# A nanobody against a MafI family immunity protein

The nanobody covers a largely helical surface of its target, a MafI family immunity protein, where exposed nonpolar side chains lie among charged ones. A computational model supplies every structure and binding change here; nothing is measured.

Target: MSDFAIVESLFSRLLSALNGVFSVSEIAEVSEFVDVGEYGLALDTAVDIFVEERKVPEEHVIVLVQSLAIALALPTAEYSERLRAAGRE

Starting binder: QVQLQESGGGLVQAGGSLRLSCAASGTIDSLFIMGWYRQAPGKERELVAGILSSGRKNYADSVKGRFTISRDNAKNTVYLQMNSLKPEDTAVYYCAVVQFPDNAPSGLPLYWGQGTQVTVSS

Predicted structure:
Amino acid sequence: MSDFAIVESLFSRLLSALNGVFSVSEIAEVSEFVDVGEYGLALDTAVDIFVEERKVPEEHVIVLVQSLAIALALPTAEYSERLRAAGRE
Amino acid sequence: QVQLQESGGGLVQAGGSLRLSCAASGTIDSLFIMGWYRQAPGKERELVAGILSSGRKNYADSVKGRFTISRDNAKNTVYLQMNSLKPEDTAVYYCAVVQFPDNAPSGLPLYWGQGTQVTVSS
């Protein structure tokens, strides 16, 4: 399975896990970037929403974000630290 | 349902080496990511290394050049070779896998082991 197929699958699971945590419009913001293949922006947007709206991420959400960062070859620690800090605010 | 069993932890002097193993069993479909996390006392769990089904590897900056992740797909096993160990590597090391079952999409795609202690003395 290609790295992009893994990314699409992981985003599907992330968006499902965010149901009831993010608003419909917040889900749509992330989903729109995924739909056009802007996976880095999609991930950035999801993390920004957690931080800006002071939402408490569950551990499985943090791990899904870490998994996406791995699959996208992005700096995993940066995303993890931002998400965990959002939960402490 | 995936079960993970870690082994290979222990006590080692600084500069030494250990090799961790983690075997996956149960209902195995597609293990997309296998990886290692660690948690030291008083700290949050951190990603150490991950390996994709494609073979591409990812490492935390603190372990690059010292640790090597690998996997054996025939045995559904992931390994972490830890060289040049430092006291700050002391932690409980957890195996984790991300699985996407095509026929059972009901739960979280994430499975954890129970952890194995690694202690590095100076």
């Amino acid at each position: 399975m290609s790295d992009f197929a893994i990314v699409e699958s992981l985003f599907s699971r992330l968006l499902s896990a965010l149901n009831g945590v993010f608003s419909v419009s917040e889900i749509a913001e992330v989903s729109e970037f995924v739909d056009v293949g802007e996976y880095g922006l999609a991930l950035d947007t999801a993390v920004d929403i957690f931080v800006e709206e002071r939402k408490v991420p569950e551990e499985h959400v943090i791990v899904l974000v870490q998994s996406l960062a791995i699959a996208l070859a992005l700096p995993t620690a940066e995303y993890s630290e931002r998400l965990r800090a959002a939960g402490r605010e | 349902q995936v079960q993970l069993q870690e082994s290979g932890g222990g006590l080692v002097q600084a500069g030494g080496s250990l090799r961790l193993s983690c075997a996956a069993s149960g209902t195995i479909d597609s293990l997309f990511i296998m990886g290692w996390y660690r948690q030291a006392p008083g700290k949050e769990r951190e990603l150490v290394a991950g390996i994709l089904s494609s073979g591409r590897k990812n490492y935390a900056d603190s372990v690059k050049g010292r640790f090597t992740i690998s996997r054996d797909n025939a045995k559904n096993t992931v390994y972490l070779q830890m060289n040049s160990l430092k006291p700050e590597d002391t932690a409980v090391y957890y195996c984790a896998v991300v699985q996407f079952p095509d026929n059972a999409p009901s739960g979280l795609p994430l499975y954890w082991g129970q952890g194995t202690q690694v202690t590095v003395s100076s």

Numbering runs sequentially along each chain, not by an antibody scheme. Mutations are always in the binder, and each candidate is compared with its parent, the best design so far.

## CDR2 and CDR3 on the helices

Binder L52 rests on target I70 and A71, S54 hydrogen-bonds to target D3, N58 touches target I70, and L110 meets target V63. Suppose L52Y/S54G/N58T/L110W were introduced. What would happen to binding?

Prediction: It would probably weaken greatly. No reliable pose emerges, and no single mutation can be blamed.

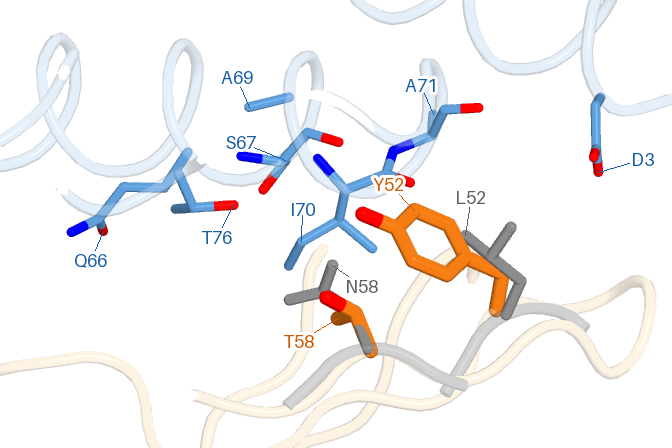
L52Y and N58T, overlaid on the parent's pose near target D3, I70 and A71, with old side chains gray, new ones orange and target residues blue. Here and below, any dashes link polar atoms that lie close in one sampled model; a bond that most other predictions lack is treated as absent in the text.

Is L52R alone, against target I70 and A71, expected to increase affinity?

Prediction: No; a large decrease is expected, with no dependable placement. A long, charged side chain probably suits this nonpolar patch poorly.

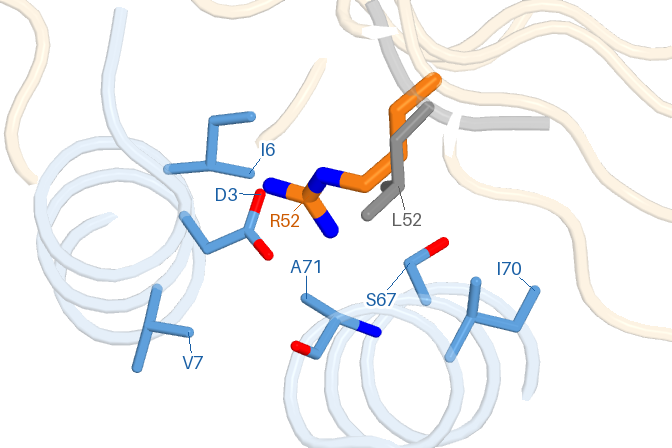
L52R, overlaid on the parent's pose beside target I70 and A71.

In CDR3, V98 grazes target L10 and S67, while L110 covers target V63. Does V98I/L110Q make the binder stick better?

Prediction: No, binding worsens. I98 only brushes target R13 and S67, Q110 finds no lasting partner, and CDR1 loses contacts although CDR2 gains some. Polar glutamine may be poor cover for a valine.

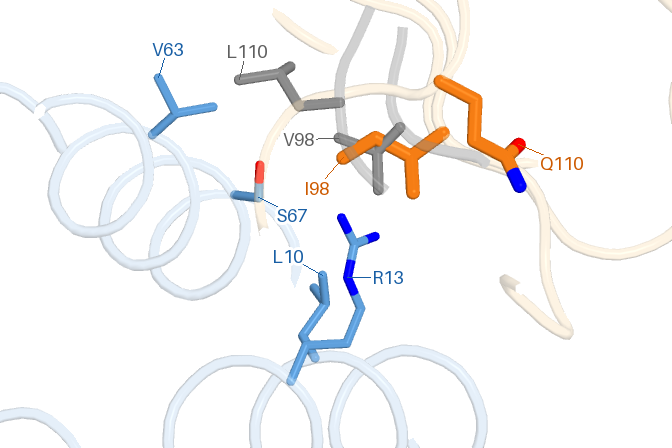
V98I and L110Q with target L10, R13, V63 and S67.

Does L52F/S106G, changing the leucine on target I70 and A71 and a serine without steady contacts, hold the target more firmly?

Prediction: No, far less firmly, and the pose is uncertain. The ring may crowd the leucine's site, though glycine could also loosen CDR3.

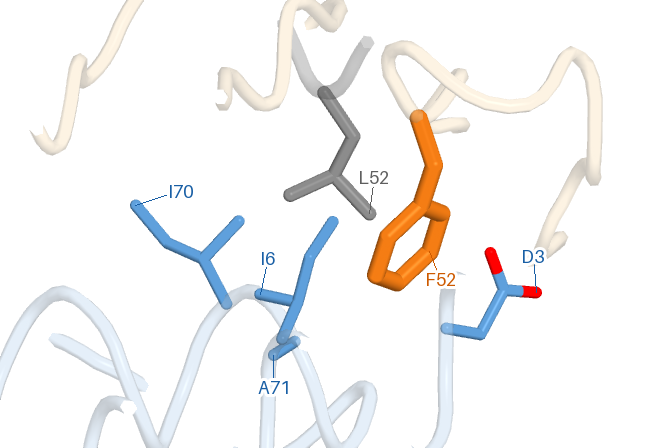
L52F near target D3, I6, I70 and A71.

## The edges of the interface

D29 in CDR1 has no stable target contact. Suppose it became glutamate, D29E. What would happen?

Prediction: Probably little change. E29 also stays free, and contacts elsewhere merely reshuffle, as might be expected when the charge is kept. The parent stays.

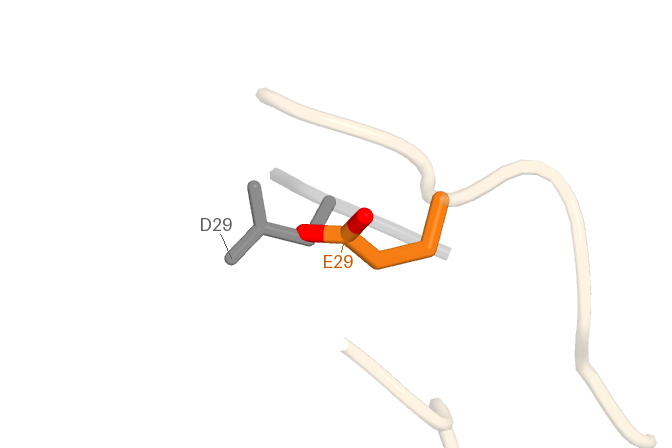
D29E, with no target residue near enough to draw.

Binder R56 forms a salt bridge with target D3 and hydrogen bonds to the backbone of I70 and A71; binder L108 touches target H60. Is R56M/L108S expected to raise affinity?

Prediction: No; a decrease is expected, and the model cannot settle on a pose. Methionine cannot make arginine's polar bonds and serine offers less packing, so either may contribute.

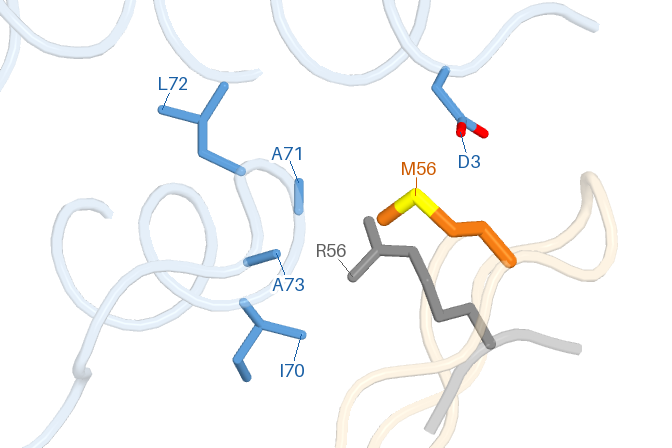
R56M near target D3, I70 and A71.

Does L52I/L108F, replacing the leucines on target I70/A71 and H60, improve sticking?

Prediction: No, binding worsens. I52 touches target I6 and A71, and F108 moves to target R13 and L64. Binder F32 and P109 lose their packing, suggesting that the new shapes disturb other contacts.

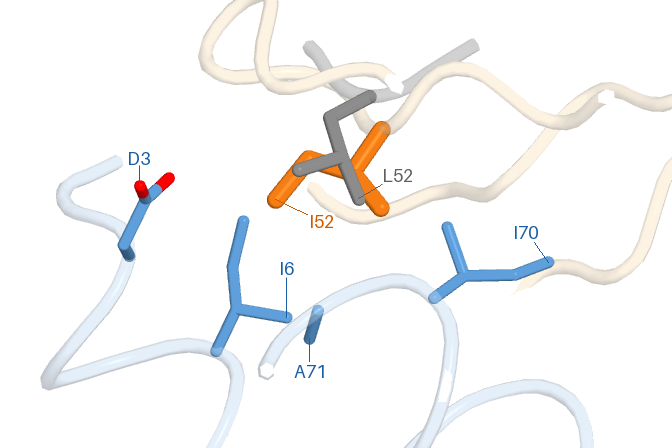
L52I with target I6, I70 and A71.

## Around target I70 and R13

Binder N58 lies against target I70, and P109 against target R13. Does N58L/P109D give a firmer hold?

Prediction: No, a looser one, without a trustworthy pose. Aspartate could in principle pair with arginine, but losing proline's rigidity may cost more.

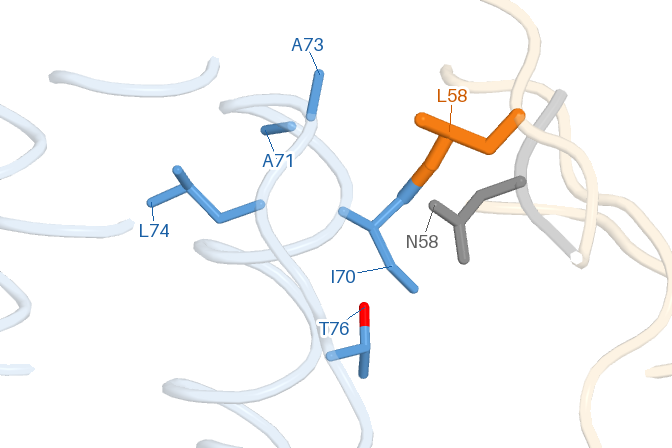
N58L near target I70 and T76.

Binder L52, R56 and N58 surround target I70, and L108 meets target H60. What would L52M/R56F/N58G/L108K do?

Prediction: Binding would probably fall sharply. No convincing complex forms, perhaps because the salt bridge to target D3 and much of the packing change together.

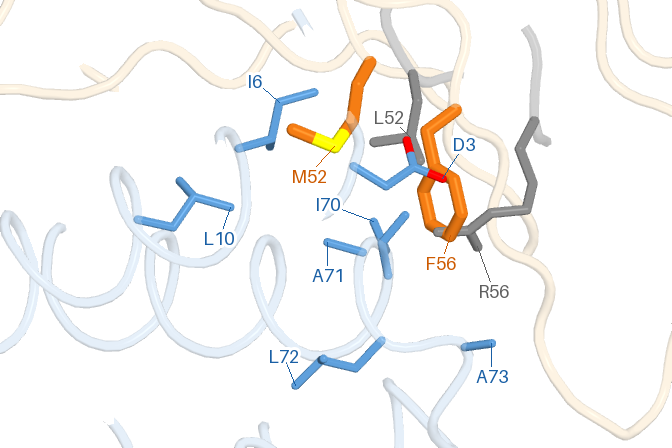
R56F and L52M near target D3, I70 and A71.

Binder P105 skims target R13, and the G107 backbone hydrogen-bonds to it; N58 and L110 touch target I70 and V63. Is N58S/P105F/G107V/L110A expected to increase affinity?

Prediction: No; a steep drop is expected, with the placement unresolved. Valine may distort the glycine's backbone, and alanine offers little cover for target V63.

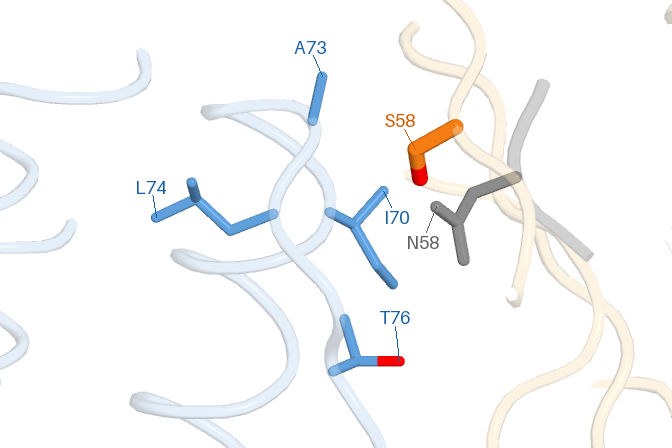
N58S near target I70 and T76.

Does N58I/P105Y, again beside target I70 and R13, help the binder stick?

Prediction: No, binding is much worse. With no credible pose, contacts cannot explain why, though proline may help shape CDR3.

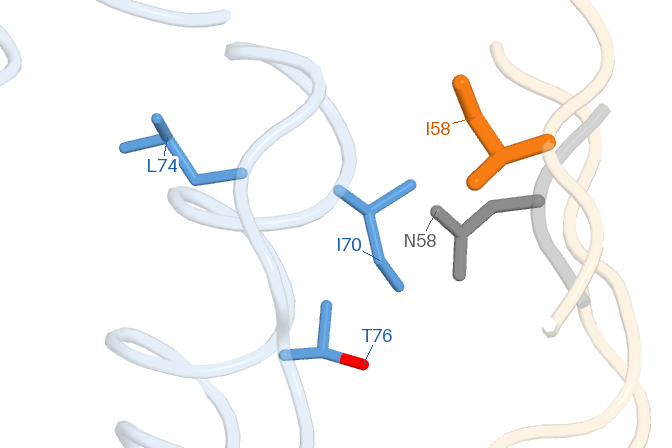
N58I beside target I70, L74 and T76.

## CDR1 and the target's N-terminus

Binder F32 sits on target M1 and I6, and I33 on target S67; L52 and L110 cover target I70/A71 and V63. Does F32L/I33L/L52Y/L110E tighten the hold?

Prediction: No, it loosens greatly, and docking is unreliable. Bulk at 52 and charge against a valine are both plausible causes.

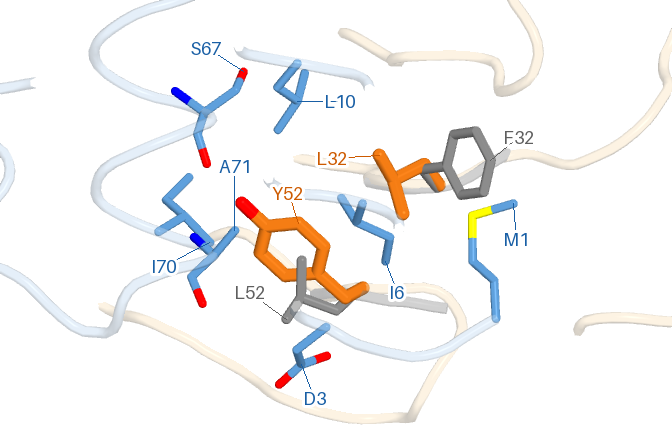
L52Y and F32L, overlaid on the parent's pose near target M1, I6, I70 and A71.

Suppose F32L/S54A altered the contacts with target M1, I6 and D3. What would follow?

Prediction: Binding would probably weaken, and the pose is doubtful. Alanine cannot keep serine's hydrogen bond to target D3, though F32L may also matter.

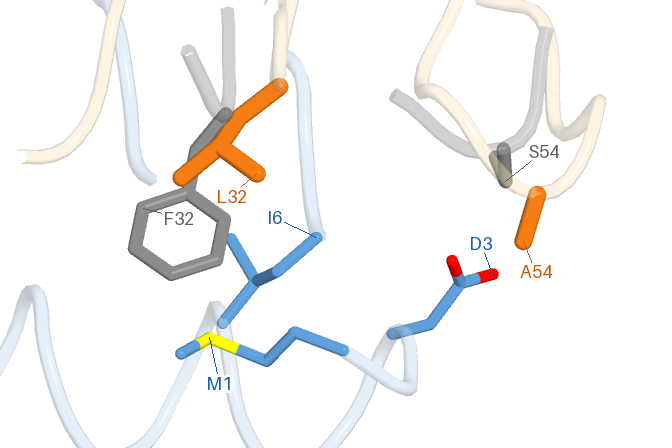
F32L and S54A with target M1, D3 and I6.

Is F32V/N58F, changing the residues on target M1/I6 and I70, expected to increase affinity?

Prediction: Yes, an increase is expected, and this candidate becomes the parent. V32 keeps target I6, while F58 spans target I70 and T76, which binder L47 releases. Binder R45 gains a salt bridge to target E59. A broad ring plausibly covers this patch better, but the two mutations share the credit.

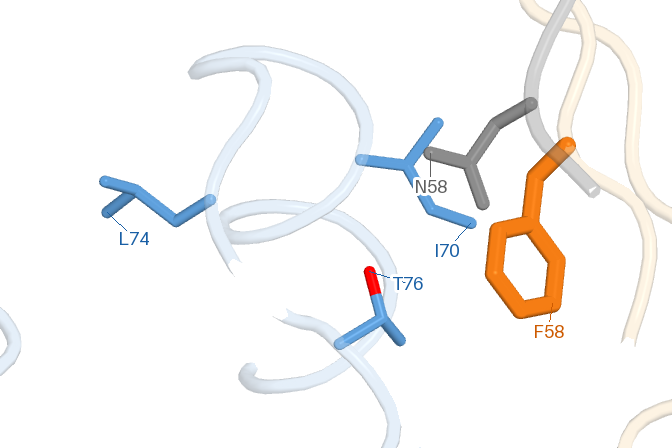
N58F with target I70, L74 and T76.

## The CDR2 face and the CDR3 loop

In this parent, L52 still lies on target I70 and A71. Does L52F alone improve sticking?

Prediction: No, binding worsens. F52 reaches target D3, I6 and A71, but the binder shifts, and its Y37 and E44 lose polar bonds to target Q66 and R84. The ring seems to fit only by displacing the binder.

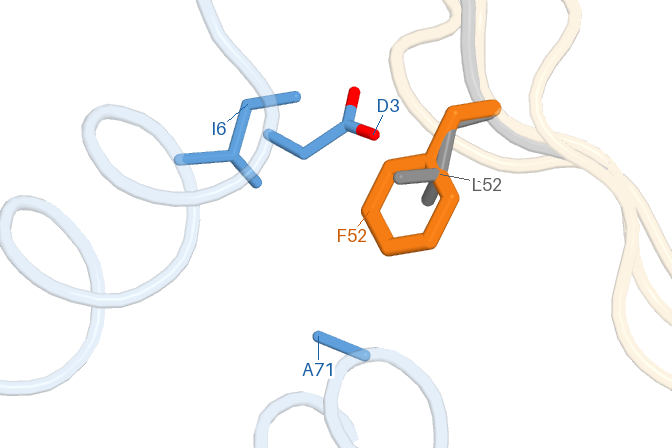
L52F near target D3, I6 and A71, with the parent overlaid on the new pose.

Binder F58 covers target I70 and T76. Does F58Y hold the target more firmly?

Prediction: Yes, more firmly, so Y58 is carried forward. It keeps both partners, while the salt bridge from binder R45 to target E59 disappears. The contacts do not explain the gain.

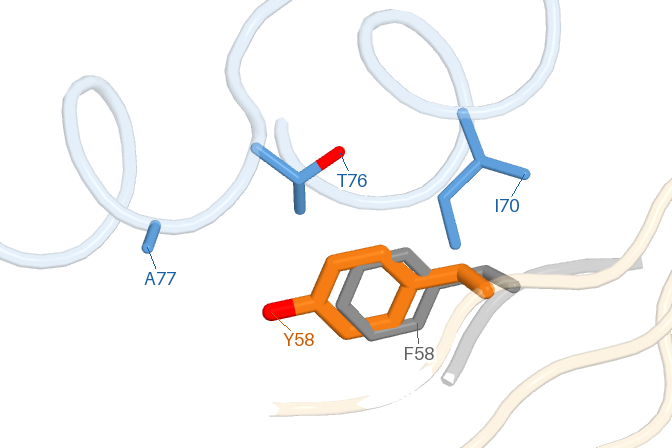
F58Y with target I70, T76 and A77.

Binder S54 hydrogen-bonds to target D3, V98 grazes target L10 and S67, S106 is free, and L108 now just brushes target R13. Suppose S54N/V98I/S106G/L108V were introduced. What would happen?

Prediction: Binding would likely improve, and all four are kept. N54 preserves the bond, I98 packs against target L10, V108 meets target H60, and G106 stays free. Closer nonpolar packing may help, but V98I and S106G also appear in weaker candidates, so context probably matters.

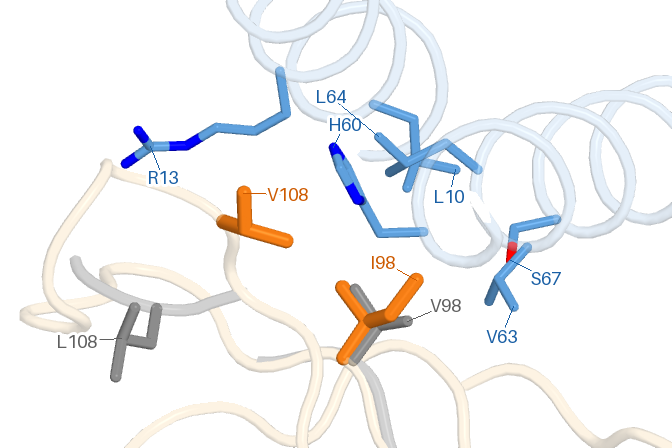
V98I and L108V with target L10, R13 and H60.

## What this target wants

The best design carries F32V/S54N/N58Y/V98I/S106G/L108V. It is predicted to bind far better than the start, with a confidently modelled interface.

Final binder: QVQLQESGGGLVQAGGSLRLSCAASGTIDSLVIMGWYRQAPGKERELVAGILSNGRKYYADSVKGRFTISRDNAKNTVYLQMNSLKPEDTAVYYCAVIQFPDNAPGGVPLYWGQGTQVTVSS

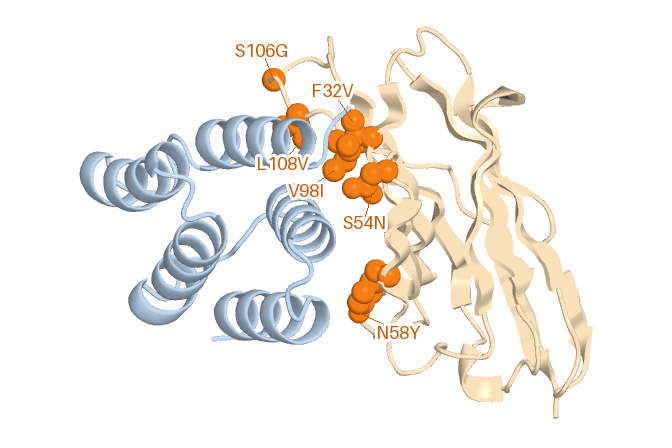
The final complex, target pale blue and binder pale orange, with mutated side chains as orange spheres.

Around target I70, the predictions favor leucine at binder 52 and an aromatic ring at 58, with tyrosine ahead of phenylalanine. Position 54 appears to want a small hydrogen-bond donor for target D3, and valine at 32 suffices for target M1 and I6.

In CDR3, they favor nonpolar side chains: I98 and F100 on target L10, and V108 and L110 on target H60, with L110 also covering V63. Target R13 is held by binder F100, P109, the G107 backbone and a salt bridge from D102. In the framework, Y37 hydrogen-bonds to target Q66, and E44 pairs with target R88.

The clearest things to avoid are an aromatic ring or arginine at 52. Replacing binder R56, P105, G107, P109 or L110 also goes with weaker predicted binding, though always alongside other mutations.